Q: What surface does the binder cover? The target is a putative nucleotidyltransferase from Thermus thermophilus, and the binder is a nanobody, numbered sequentially along its chain.

Target: MATSLDRDKEAVLRALRPYLEGTGTRLFLFGSFARGEGRQASDLDLALLSPVPLKDLMPLLREALEEAPVVRRVDLVDLAEAEPAFRERVLSEGVLWAEF

Starting binder: QVQLAESGGGLVQPGGSLRLSCSASGGIDSFDMMGWYRQAPGKQRELVASILIRGSGGTNYADSVKGRFTISRDNVEKRVYLEMNNLKPEDTAVYYCNAIRGTEAYWGQGTQVTVSS

The two are predicted to dock like this:
Amino acid sequence: MATSLDRDKEAVLRALRPYLEGTGTRLFLFGSFARGEGRQASDLDLALLSPVPLKDLMPLLREALEEAPVVRRVDLVDLAEAEPAFRERVLSEGVLWAEF
Amino acid sequence: QVQLAESGGGLVQPGGSLRLSCSASGGIDSFDMMGWYRQAPGKQRELVASILIRGSGGTNYADSVKGRFTISRDNVEKRVYLEMNNLKPEDTAVYYCNAIRGTEAYWGQGTQVTVSS
């Protein structure tokens, strides 16, 4: 479990960094893996919080993740566009994976 | 093999203007995104501006350059430009053109911009 998740993390970071480097964007893991409840078949739930607008970039980021060597289905959420309560929950309970 | 070439750097007085240009061997249409980064001595490379090549053509800017710099694309000449106005000493850096295709990033060799009285 941990080794597979670590490999997925590395693949995600490699896919996103070219687009996000230098922007100050933070990437969080949330959902079942962040709560310690993740299973082999669980989706990988990821969220971005960025000081710059990501709206136009999000389709390219999702496409890059689809092409990345990640075995799990990846969901990617832009916290700037999320409901405030959800954003607060991710910021308080999520696991920070990277700051770009 | 992709090669990016920057031009337009130089020495300018505060308040002055410069226009940087970036071209790619084989043109720019195959990229997803292009942009400009800069690196001052002793600092990390930072994003200055970016433009989507594929999709909407949306642009982003670092806060420090908003309202002064403009990134644009010329579809006839197949180039990306950075118009830099009201230049300040803190804009002094090597400016690098950057292009993204999929998960691959390509970098130019850089052009020096120096803002000094």

A: It covers two helical stretches of the target, one carrying A15, P18 and Y19 and the other D56, L60 and E63, plus the loop residues E21 and G22. All structures and binding outcomes here are computed from models, not measured.

Q: Take L52I with S56T, in CDR2. Binder L52 rests against target D56, which binder S56 only grazes. Does this design retain, exceed or fall short of the starting binder's predicted binding?

A: It exceeds it and becomes the parent sequence, the base for further replacements. I52 reaches target L60 as well as D56, T56 settles against D56, and binder D32 adds packing on target Y19. The branched side chains may fit more snugly, though this design cannot separate their effects.

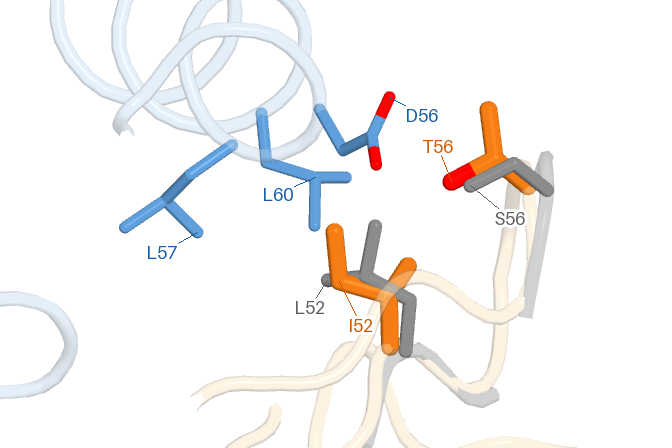
L52I and S56T near target D56, L57 and L60, with old side chains gray, new ones orange and target residues blue. Only one of the repeated predictions is pictured each time, with dashes for its possible hydrogen bonds; some don't hold up in repeat predictions, and the text doesn't count them.

Q: Binder M33, in CDR1, lies against target Y19, and binder R54, in CDR2, forms a salt bridge with target E63. With M33H and R54Y, would binding suffer?

A: Yes, severely, by prediction. No reliable binding arrangement emerges, and neither replacement can be singled out from this pair.

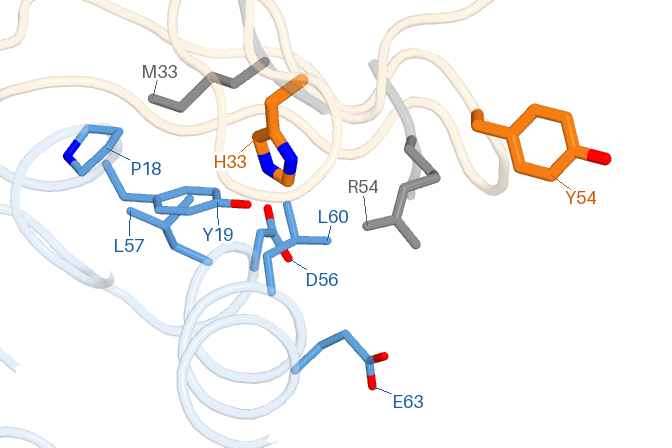
M33H and R54Y near target Y19, L60 and E63.

Q: What is the expected outcome of I52K, where the isoleucine contacts target D56 and L60?

A: Probably much weaker binding, with no convincing placement of the nanobody. Lysine could in principle pair with D56, but a charge may be poorly tolerated beside the hydrophobic L60.

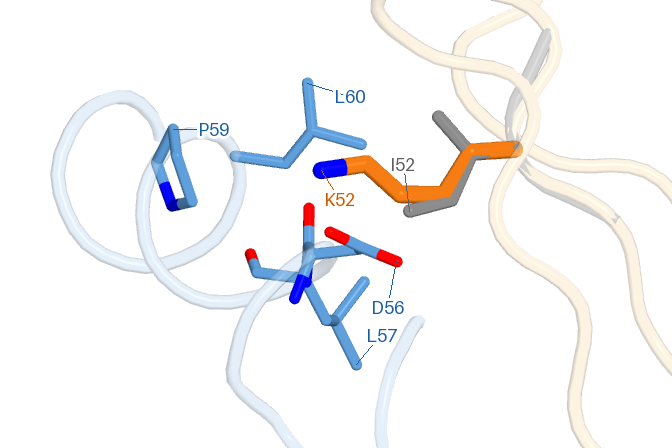
I52K overlaid on the parent's pose, near target D56, L57 and L60.

Q: I need a binder at least as good as the parent sequence. Does R54S, replacing the partner of target E63, clear that bar?

A: Yes, it roughly matches it in the model, though the parent sequence stays. Serine only brushes target L60, so the salt bridge appears dispensable.

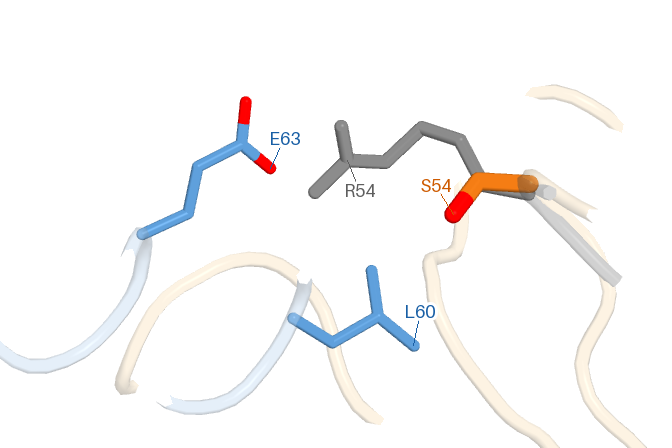
R54S near target L60 and E63.

Q: How does I52R, at the contact with target D56 and L60, compare with the parent sequence in affinity?

A: It is predicted to fall far short, and its position on the target is uncertain. As with lysine, a long charged chain seems a poor substitute for compact hydrophobic packing.

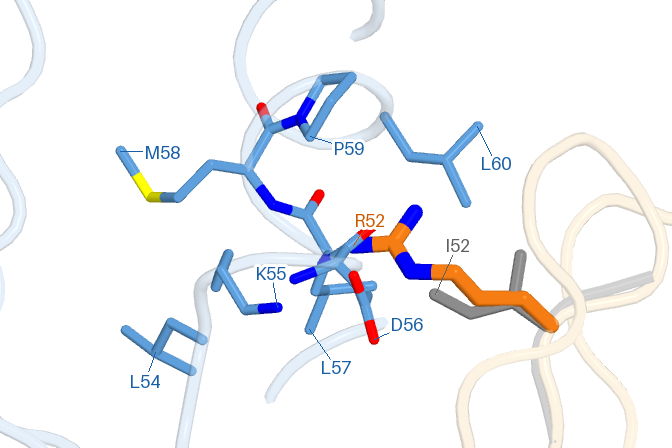
I52R overlaid on the parent's pose, near target D56, L57 and L60.

Q: Binder I100, in CDR3, sits against target P18 and Y19, while R54 pairs with E63. Does R54Y with I100Y retain, exceed or fall short of the parent's binding?

A: It falls far short in the prediction, with no dependable pose. Either ring, or both, could be crowding the interface.

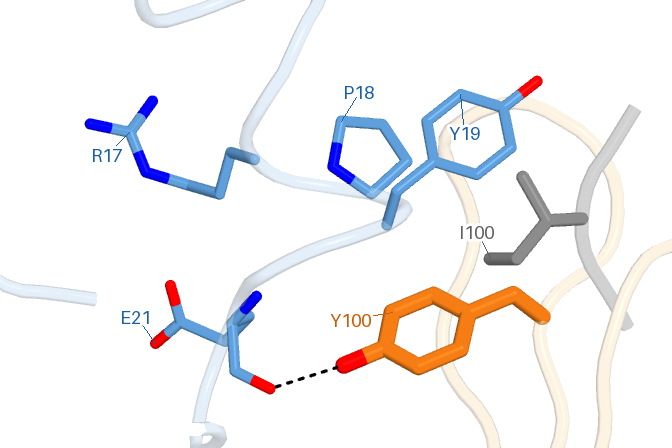
I100Y near target P18 and Y19.

Q: If I100W alone were made at that P18 and Y19 contact, would binding suffer?

A: Yes, a large loss is expected, and no trustworthy complex emerges. The space beside those two target rings is probably too small for tryptophan.

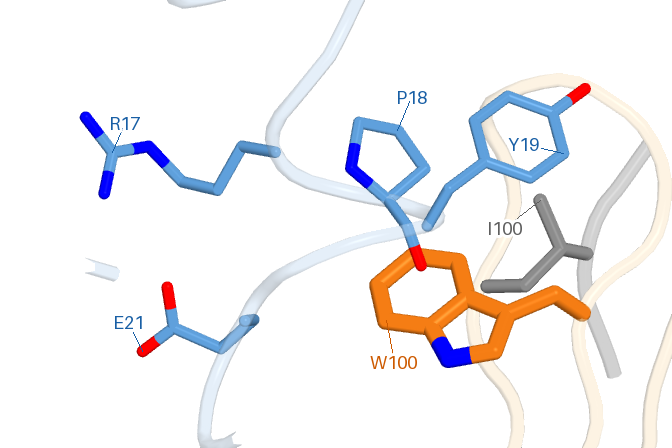
I100W near target P18 and Y19.

Q: What is expected of R54S with I100P, changing the contacts with target E63 and with P18 and Y19?

A: Probably diminished binding. S54 skims target L60, and P100 still meets P18 and Y19. Since R54S alone is neutral, proline is the likely cause, perhaps because it constrains the CDR3 backbone.

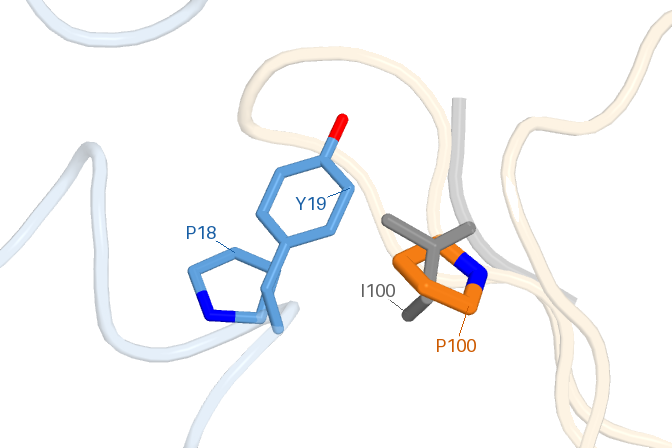
I100P near target P18 and Y19.

Q: Is R54K, another positive residue opposite target E63, at least as good as the parent sequence?

A: No, it is predicted to fall short. Lysine keeps the salt bridge, so the contacts do not explain the loss.

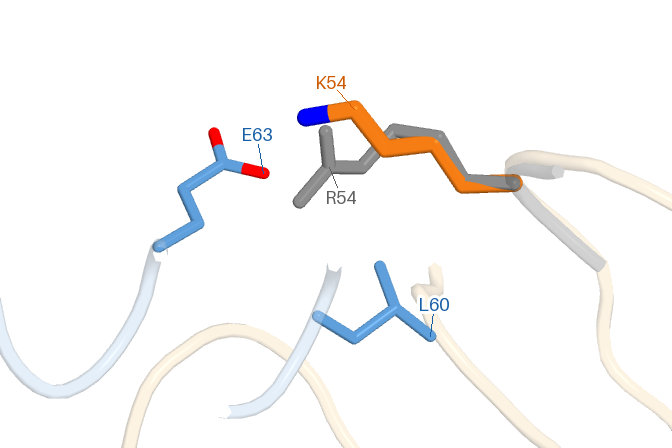
R54K near target L60 and E63.

Q: How does R54W, in place of that same bridging arginine, compare in affinity?

A: Its computed affinity is far lower, and the pose is unreliable. Because serine is tolerated, the bulky ring is a likelier cause than the missing charge.

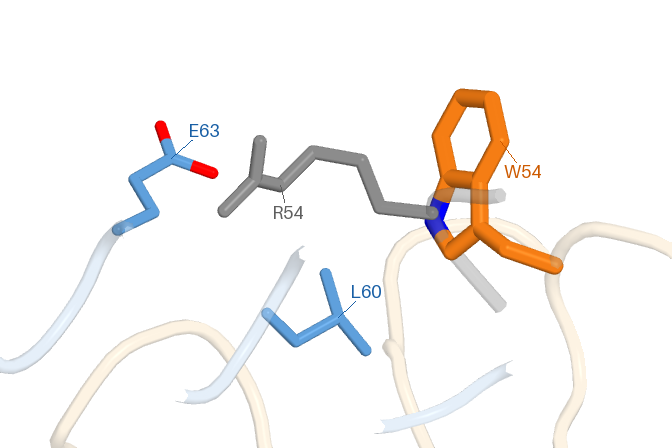
R54W near target L60 and E63.

Q: Does R54Y by itself, again opposite target E63, retain, exceed or fall short of the parent's binding?

A: It falls far short in the model, with no settled pose, suggesting again that a ring fits badly here. This replacement could account for both earlier losses involving it, so the effects of M33H and I100Y remain unknown.

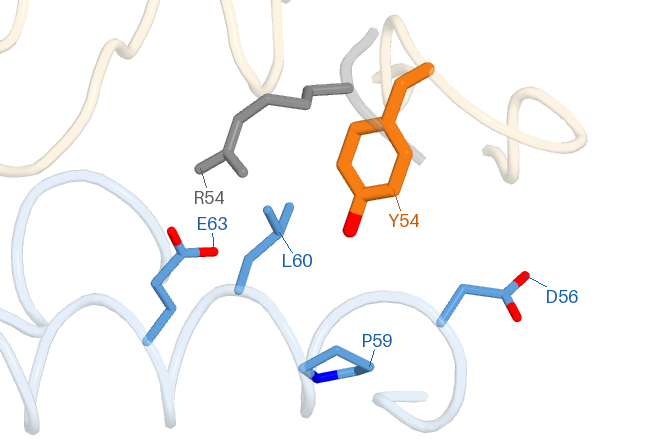
R54Y near target D56, L60 and E63.

Q: If I100V were made, at the contact with target P18 and Y19, would binding suffer?

A: No, predicted binding improves greatly, and this becomes the parent sequence. Valine touches the same residues, so the contacts alone do not explain the gain. Being one carbon smaller, it may let the surfaces seat more closely without proline's backbone constraint.

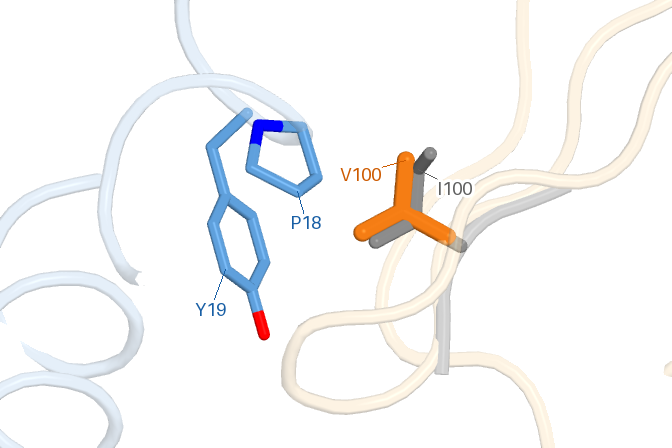
I100V near target P18 and Y19.

Q: Binder A105, in CDR3, has no consistent contact with the target. What is the expected outcome of A105Y?

A: Probably weaker binding, even though tyrosine reaches target P18. The ring may disturb how CDR3 sits, outweighing the added contact.

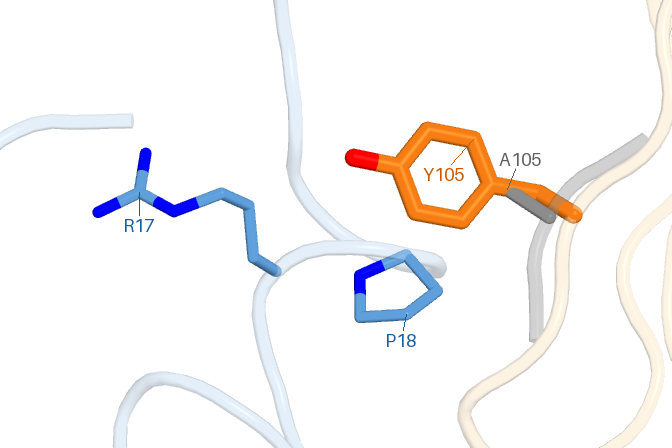
A105Y near target R17 and P18.

Q: Does R54P, replacing the arginine paired with target E63, at least equal the parent sequence?

A: No, it is predicted to fall far below it. Proline makes no lasting target contact, and binder T56 loses its packing on target D56, which suggests a distorted CDR2 loop.

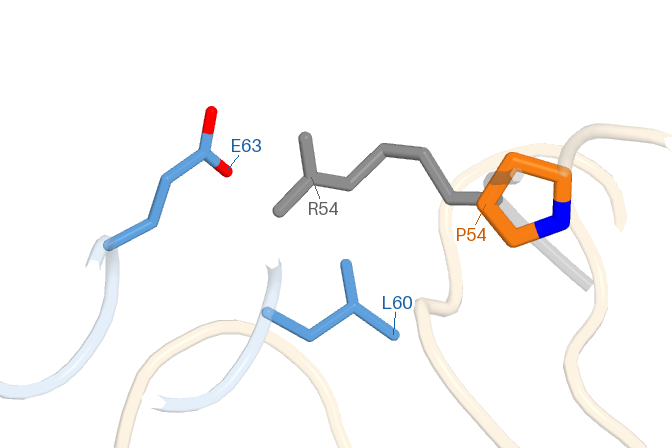
R54P near target L60 and E63.

Q: Binder T56 leans on target D56. How does the reversion T56S compare in affinity?

A: It matches closely in the prediction and is not carried forward. Serine still contacts D56, so threonine's methyl seems to add little. That hints that L52I supplied the gain when the two came together.

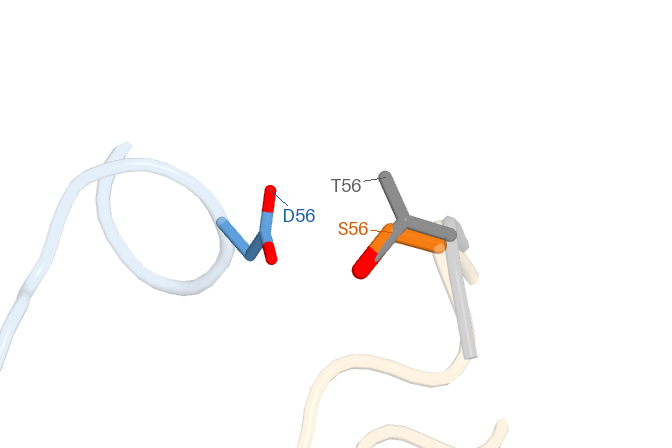
T56S beside target D56.

Q: Binder G58, in CDR2, scarcely reaches target D56. Does G58T retain, exceed or fall short of the parent's binding?

A: It exceeds it in the model and becomes the parent sequence. Threonine packs against D56 and hydrogen-bonds to it, plausibly giving the acidic side chain a partner that glycine cannot supply.

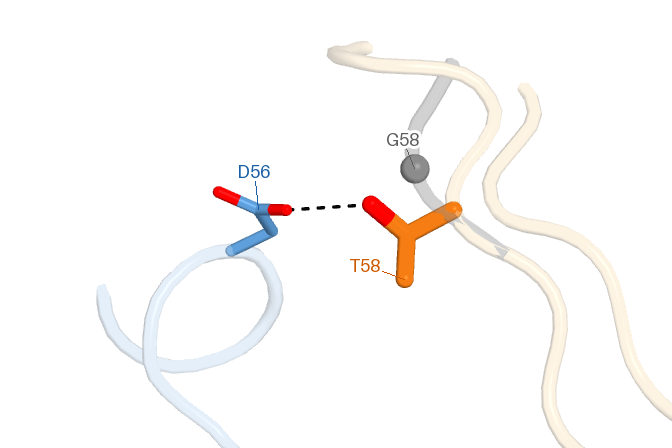
G58T beside target D56.

Q: Binder I52 now contacts target D56 and L57, and R54 still pairs with E63. With I52Y and R54Y, would binding suffer?

A: Yes, heavily, by prediction, and no credible pose remains. R54Y is damaging alone, so this says little about I52Y.

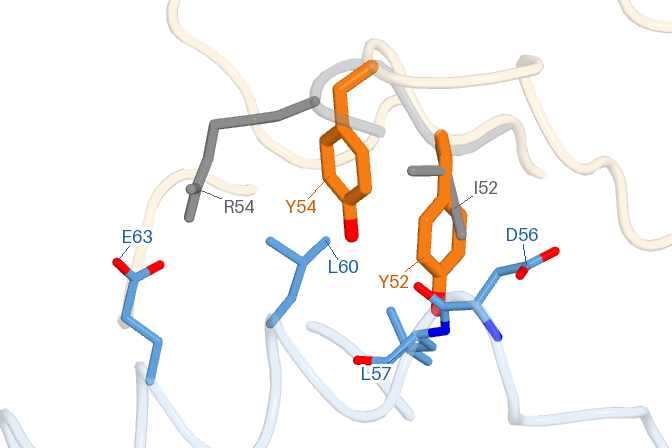
I52Y and R54Y overlaid on the parent's pose, near target D56, L57, L60 and E63.

Q: What is the expected outcome of R54N, at the bridge to target E63?

A: Probably unchanged binding, and the parent sequence stays. Asparagine rests on target L60 instead. As with serine, a small polar residue seems sufficient.

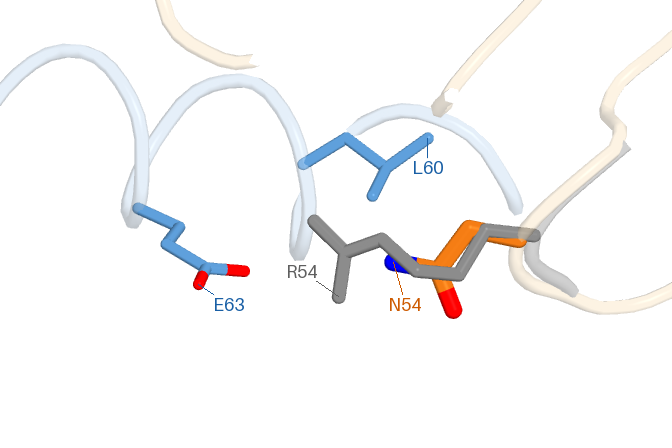
R54N near target L60 and E63.

Q: In the current parent sequence, binder T56 both packs against target D56 and hydrogen-bonds to it. Is T56S at least as good here?

A: Yes, it is predicted to match it, and is not adopted. Serine keeps both interactions, so the shared hydroxyl appears to be enough.

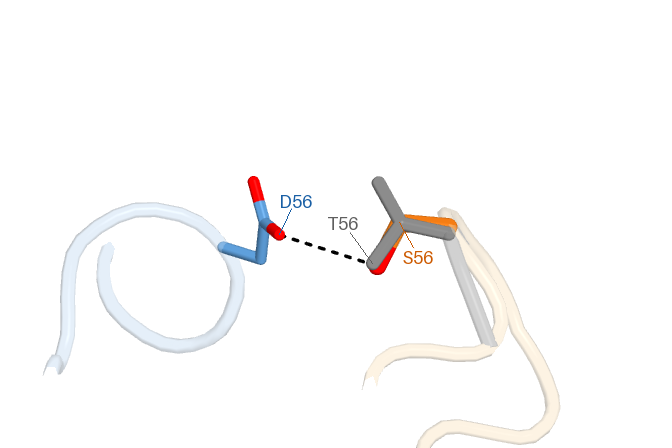
T56S beside target D56.

Q: Which design is best overall?

A: The one carrying L52I, S56T, G58T and I100V. It has a confidently modelled interface and is predicted to bind far better than the starting nanobody.

Its sequence: QVQLAESGGGLVQPGGSLRLSCSASGGIDSFDMMGWYRQAPGKQRELVASIIIRGTGTTNYADSVKGRFTISRDNVEKRVYLEMNNLKPEDTAVYYCNAVRGTEAYWGQGTQVTVSS

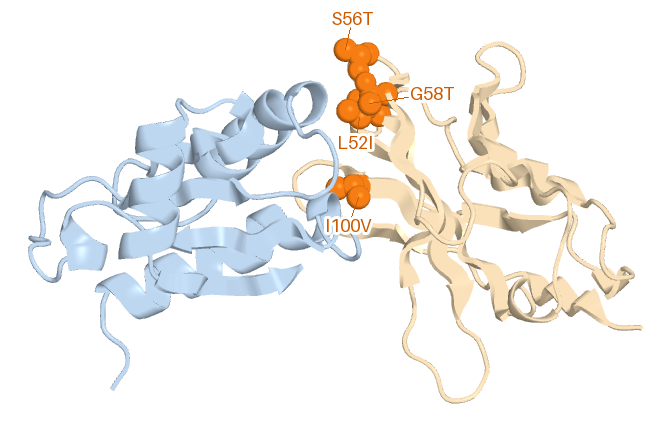
The whole final complex, with the target pale blue, the binder pale orange and side chains that differ from the start as orange spheres.

Q: What does this target want from a binder?

A: The predictions favor compact side chains at two patches. Against target P18 and Y19, valine is the best residue tried at binder position 100, alongside D32 and M33, which also contact Y19. Around target D56, they favor hydrophobic isoleucine at binder position 52 and hydroxyls for hydrogen bonding, from threonine at 58 and either threonine or serine at 56. Binder Y37, L47, N60 and T103 complete the interface but are not varied.

Binder position 54 accepts arginine, serine or asparagine, so its salt bridge looks optional. The predictions disfavor tryptophan, tyrosine, proline and lysine there, along with long positive side chains at 52, tryptophan and probably proline at 100, and tyrosine at 105.